Scientist: The site on this bacterial PspA-associated domain-containing protein mixes charged side chains, nonpolar groups and loop backbone, and a binder has to make up for the water it displaces from any polar group it covers. Here are the target and an 87-residue minibinder.

Target: MIVRIATEGQYRIDSAYLDKLNEIDNDLVAAIAAGDKDRFKVLLNDLLALVREHGTPVPAEELVESEIVLPPPDTTFEEASEMFIGDGLVPG

Starting design: NSPEEEAEMISELKELVGILERAVAILETGKKLSEKEKEELLSLVAEALVKNKEVEARAEKLSPVMRMLIDTFEGLADKFVRLFKQQ

Predicted complex (target, then binder):
């Protein structure tokens, strides 16, 4: 599974982690809906840490499409709220 | 980075975005490319991907403009790969 962290790069991660990614994403959506900025920041960092810890960086020259795109760690709550007017961070 | 270095990196990033925009536009026409045309387009995009990473490596911090350009570039790169597979 190919996951991009915006402005950082792509990671190849075992699709077994998809359920955990979806779990954290659902919690992120809930935190945004609740206006819980502190919880949002913690969950975003947890989501990015999961990808960085369990993924292997994809070389820049390798042409692979990202299946999931995550925002960078400095994403503000307001920026994320604008994104969630749509379908959330992780498809599904 | 100095203001002069940042301006150079922004100029480089704008050029790289332009390369990807043109590559995507070629694929968006829906015309079937020859194998030679596919190889040339793939090589051009692969080179742009490497150059984009080299600009990121030179940056001590990404300014808001640089961040926006890299984000745009990355979105175009994913779109290019998706469209190229459809050839």
């Amino acid at each position: 599974m190919i996951v991009r962290i915006a402005t950082e790069g792509q990671y190849r991660i075992d699709s077994a982690y998809l359920d955990k990614l979806n779990e954290i994403d659902n919690d992120l959506v809930a935190a945004i809906a609740a206006g819980d900025k502190d919880r949002f920041k913690v969950l975003l960092n947890d989501l990015l840490a999961l990808v960085r810890e369990h993924g292997t960086p994809v070389p820049a020259e390798e042409l692979v499409e990202s299946e999931i795109v995550l925002p960078p760690p400095d994403t503000t709550f307001e920026e994320a709220s604008e994104m969630f007017i749509g379908d959330g961070l992780v498809p599904g | 980075n100095s203001p002069e270095e940042e301006a150079e990196m922004i100029s480089e990033l704008k050029e790289l975005v332009g390369i990807l925009e043109r590559a995507v536009a070629i694929l968006e026409t829906g015309k079937k490319l020859s194998e030679k045309e596919k190889e040339e387009l793939l090589s051009l995009v692969a080179e742009a991907l490497v150059k984009n990473k080299e600009v990121e490596a030179r940056a001590e911090k990404l300014s808001p403009v640089m961040r926006m350009l890299i984000d745009t570039f990355e979105g175009l790169a994913d779109k290019f790969v998706r469209l190229f597979k459809q050839q």

How do the two meet?

Colleague: Every structure and binding outcome we discuss is computed rather than measured. In the model, the binder's helix 2 lies against target residues A60, E61 and L63 and reaches the backbone of E8. Helix 3 meets the target's R4, T7 and D74 and its loop from L63 to S66. Each step is compared with the working design, meaning the best one so far.

Scientist: Does D78L leave binding intact?

Colleague: No, it severely impairs predicted binding. D78, on helix 3, forms a salt bridge with target R4 and hydrogen bonds to both the side chain and backbone of target S66. Leucine can do none of this, which probably explains why the variant has no reliable bound model. D78 stays.

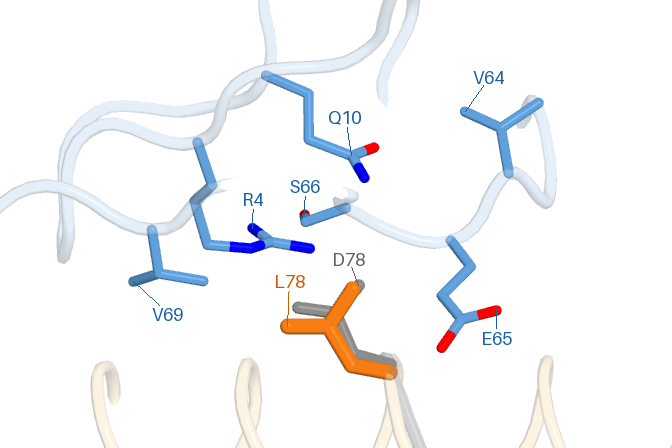
D78L overlaid on the earlier design's pose near target R4, E65 and S66, with the old side chain gray, the new one orange and target residues blue. In every panel, a dashed line is a polar contact in that particular model; the text follows the consensus of the predictions, so the two can differ.

Scientist: How would you describe the impact of V50F on binding?

Colleague: Strongly negative, the prediction says. V50, on helix 2, rests against target E61, and with phenylalanine there the binder cannot be placed with confidence. The ring may be too bulky for the space, so valine remains.

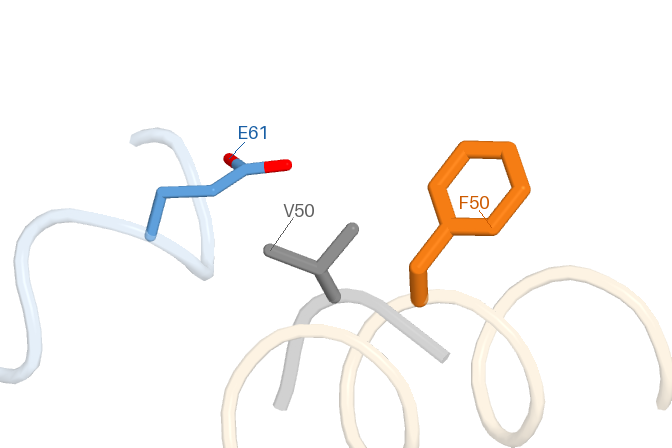
V50F beside target E61.

Scientist: Is binding to the target preserved, improved, or reduced following V81P?

Colleague: Sharply reduced, as modelled. V81, on helix 3, sits against target L63, V64 and E65, and no convincing complex emerges with proline. Proline lacks the amide hydrogen that a helix relies on, so it may distort the helix as well as changing the packing. We keep valine.

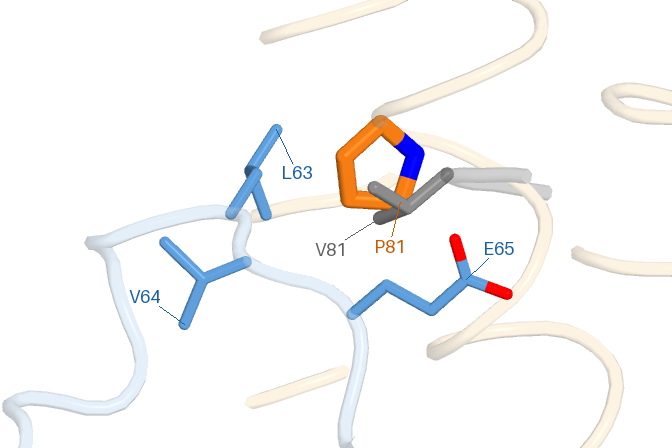
V81P with target L63, V64 and E65.

Scientist: What's the binding outcome of L49N?

Colleague: A large predicted improvement. L49, on helix 2, simply touches target L63. Asparagine keeps that contact and adds a hydrogen bond to the backbone of target A60, while binder V45 and A46 also come against L63. My reading is that the amide holds the loop where the helix can pack around it. L49N enters the working design.

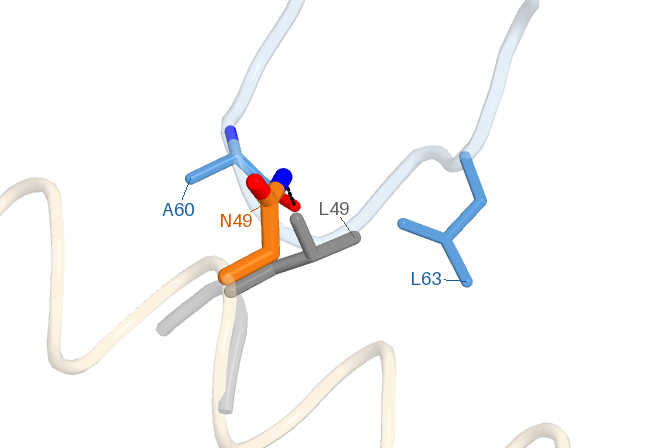
L49N next to target A60 and L63.

Scientist: Does E74N render the binder less effective at binding the target?

Colleague: Yes, it is predicted to be less effective. E74, on helix 3, makes a salt bridge with target R4 and a hydrogen bond to the backbone of target T7. The shorter, neutral asparagine hydrogen bonds to R4 but makes neither original bond. Binder D78 also loses its bridge to R4, and binder I70 leaves T7. New contacts from binder L62 to T7 and from D78 to target E65 apparently don't compensate, so E74 stays.

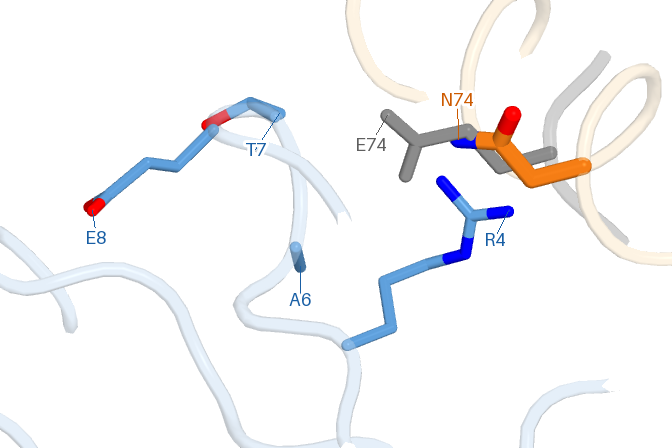
E74N among target R4, A6, T7 and E8.

Scientist: Does N49V leave binding intact?

Colleague: No, computed binding is far worse. Valine touches target A60 and L63, but its side chain cannot hydrogen bond to the A60 backbone. Binder V45 also lets go of L63, and binder V50 of A60. With both leucine and valine far behind asparagine, the hydrogen bond looks like the important feature, and N49 is retained.

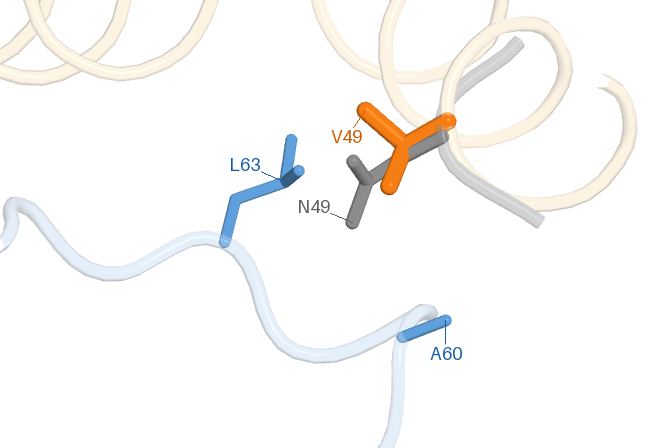
N49V beside target A60 and L63.

Scientist: How would you describe the impact of E74Q?

Colleague: Strongly negative in this design, going by the prediction. Glutamine has glutamate's reach, so it keeps the bond to the target's T7 backbone and lies against R4 and T7. It lacks the charge, however, and the lost salt bridge with R4 may be what costs it in this setting. We stay with glutamate.

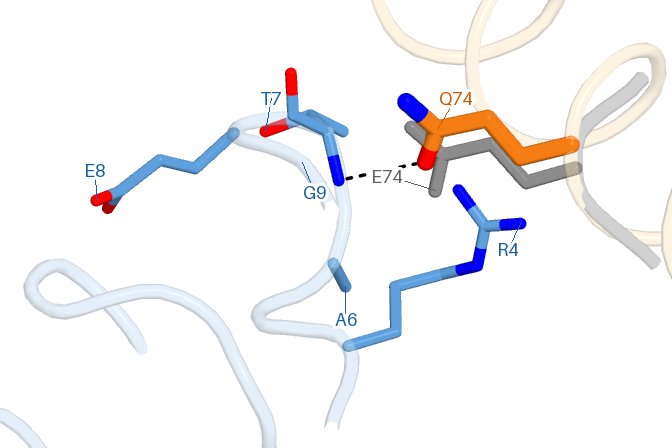
E74Q with target R4, T7 and their neighbours.

Scientist: Is binding preserved, improved, or reduced following V45W?

Colleague: Preserved, as computed. V45, on helix 2, touches target L63, whereas tryptophan spreads across target E61, E62 and L63. Nearby contacts shift, and binder N49 loses both its bond to the target's A60 backbone and its contact with L63. The added surface may only offset those losses, and the edit isn't carried forward.

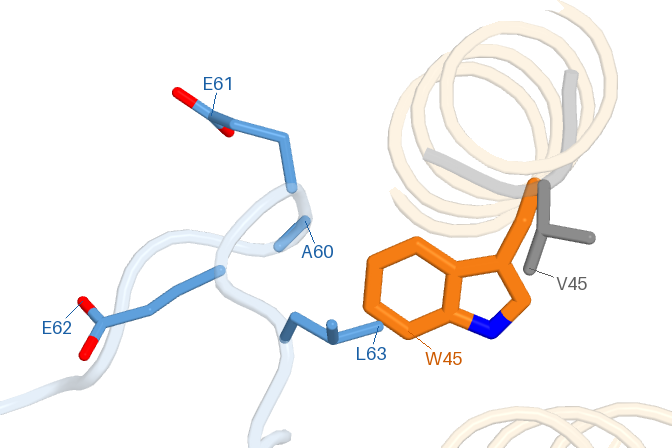
V45W along target A60, E61, E62 and L63.

Scientist: What's the binding outcome of V81Y?

Colleague: A large predicted reduction. Valine's fit against target L63, V64 and E65 gives way to a complex too uncertain to interpret. Tyrosine is probably too large, and together with proline it suggests that this spot needs a compact residue that a helix can accommodate. V81 remains.

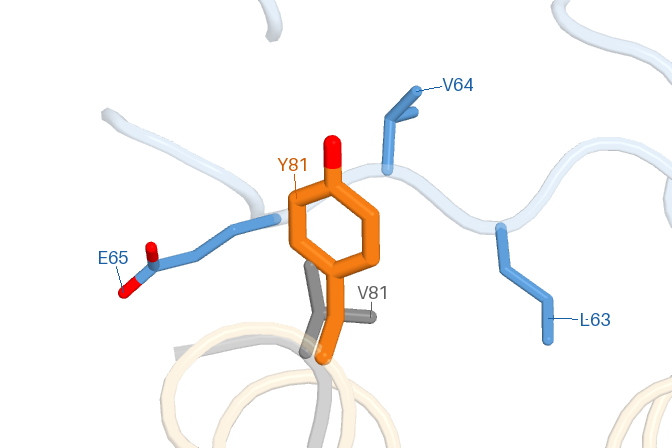
V81Y near target L63, V64 and E65.

Scientist: Does V50M make the binder less effective?

Colleague: Yes, less effective in the model. Methionine touches target A60 and E61 just as valine now does, and binder E56 gains a contact with target E8, so the contacts don't explain the drop. Like phenylalanine, methionine is larger than valine, which hints at limited room. We keep V50.

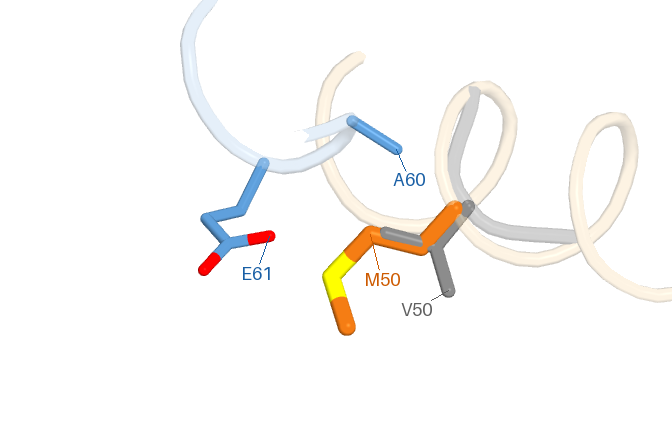
V50M beside target A60 and E61.

Scientist: Does E56I leave binding intact?

Colleague: Yes, and it is predicted to improve it. E56, on helix 2, only grazes target T7 and E8. Isoleucine settles against T7, as does L62 in the binder's loop, although binder K53 gives up its hydrogen bond to the E8 backbone. Threonine's methyl group suits a nonpolar neighbour, and removing a negative charge near E8 may help too. The working design becomes L49N+E56I.

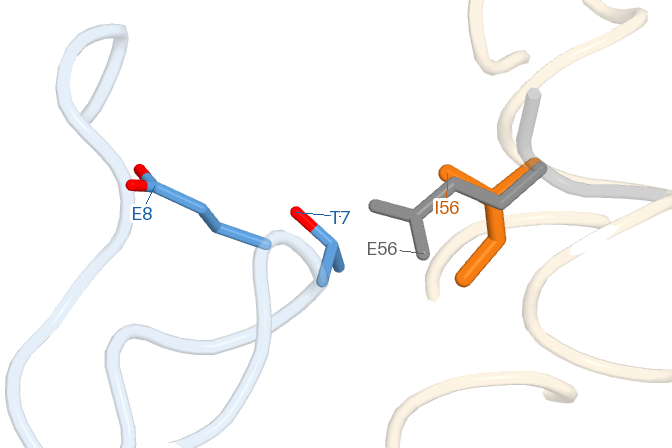
E56I with target T7 and E8.

Scientist: How would you describe the impact of R67F?

Colleague: Most likely negligible, by the prediction. R67, on helix 3, forms a salt bridge with target D74. Phenylalanine instead lies against target T7 and P72, and binder K53 regains its bond to the target's E8 backbone. This looks like an even trade, and R67 stays.

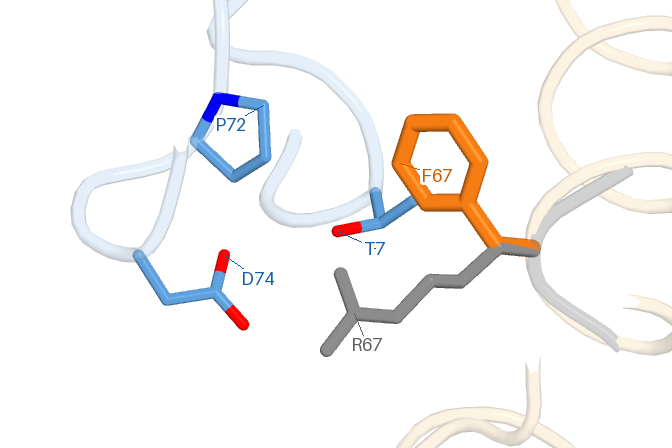
R67F near target T7, P72 and D74.

Scientist: Is binding preserved, improved, or reduced following D71I?

Colleague: Improved, as modelled. D71, on helix 3, hardly reaches target A6 and T7. Isoleucine makes a real contact with T7, and binder R67 now also leans on target P72. As at position 56, a branched nonpolar side chain replaces a loosely engaged acid, plausibly covering T7 without the cost of stripping water from a charge. The working design takes on D71I.

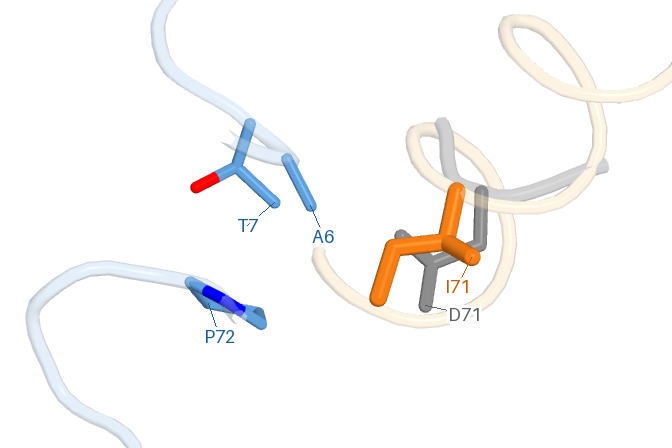
D71I among target A6, T7 and P72.

Scientist: What's the binding outcome of D78Y?

Colleague: A steep fall in predicted binding. Tyrosine rests on target E65, giving up aspartate's salt bridge with target R4 and its hydrogen bonds to target S66. A new bridge from binder K85 to E65 doesn't rescue it. As with leucine, the likely cause is the loss of a small carboxylate that serves both partners, so D78 is kept.

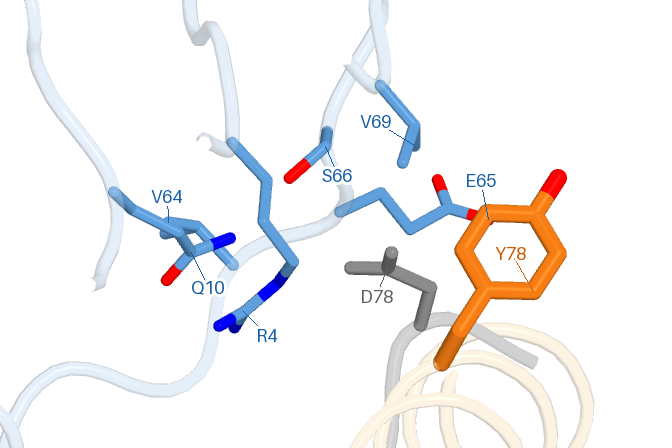
D78Y with target R4, E65, S66 and surrounding residues.

Scientist: Does E74K render the binder less effective?

Colleague: Yes, it is expected to be far less effective. Glutamate pairs with target R4, touches target A6 and bonds to the T7 backbone, while the lysine variant yields no trustworthy placement. A positive charge facing R4 would presumably be repelled. E74 remains.

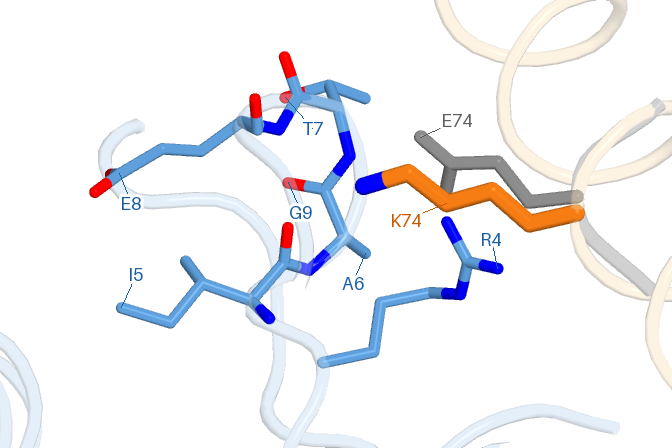
E74K overlaid on the earlier design's pose, near target R4, A6 and T7.

Scientist: Does E74Q leave binding intact when it is made on L49N+E56I+D71I?

Colleague: Yes, predicted binding is essentially untouched. Glutamine keeps its contact with target R4 and its bond to the T7 backbone, losing the salt bridge and the contact with target A6. The same edit is very costly before E56I and D71I are in place. Perhaps the extra packing around T7 makes the bridge less necessary, though neither edit can be singled out. With nothing gained, we keep E74.

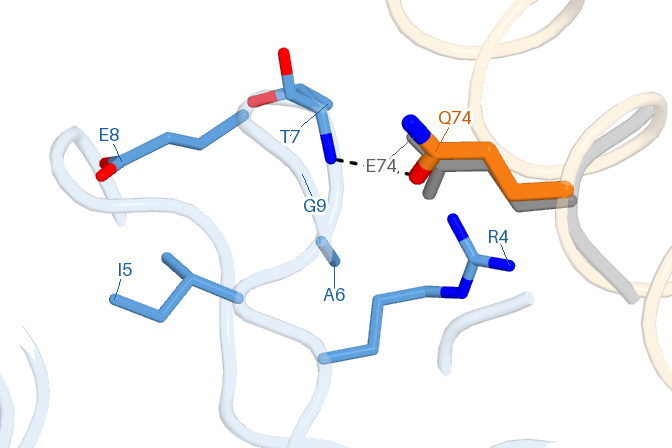
E74Q beside target R4, A6, T7 and adjacent residues.

Scientist: Which design comes out best overall?

Colleague: L49N+E56I+D71I, which is predicted to bind far better than the start and has a confidently modelled interface.

Its sequence is: NSPEEEAEMISELKELVGILERAVAILETGKKLSEKEKEELLSLVAEANVKNKEVIARAEKLSPVMRMLIITFEGLADKFVRLFKQQ

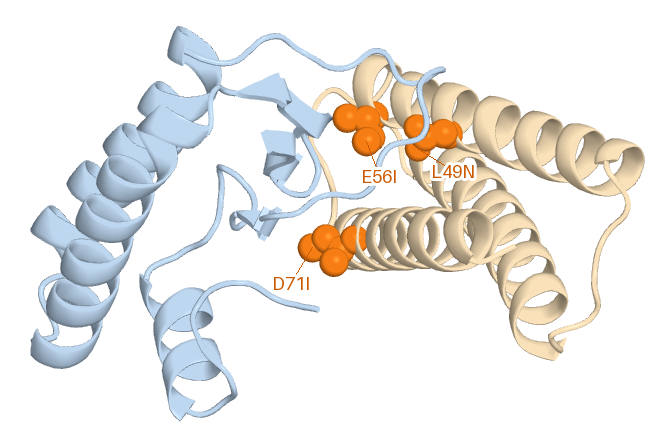
The whole final complex, with the target pale blue, the binder pale orange and the side chains of L49N+E56I+D71I as orange spheres.

Scientist: So what does this target want from a binder?

Colleague: Along the target loop from A60 to E65, the predictions favor close packing around a polar anchor. Binder N49 bonds to the A60 backbone, while binder L42, V45, A46 and V81 gather around target L63 and binder V50 meets A60 and E61. Around target T7 they favor nonpolar side chains, supplied by binder L62, I70 and I71. Isoleucine is also preferred to glutamate at binder position 56, though its own contact with T7 isn't evident in the final model.

Facing target R4, they favor aspartate at binder position 78, which also bonds to target S66, and glutamate at 74, which reaches the T7 backbone. Glutamine matches it only in the design carrying both added isoleucines. Binder R82 pairs with target E65, and binder R67 with target D74 and E79, although phenylalanine does about as well at 67 where it is tried.

On the binder, the predictions argue against leucine or valine at 49, larger side chains at 50, proline or tyrosine at 81, asparagine or lysine at 74, and giving up the carboxylate at 78.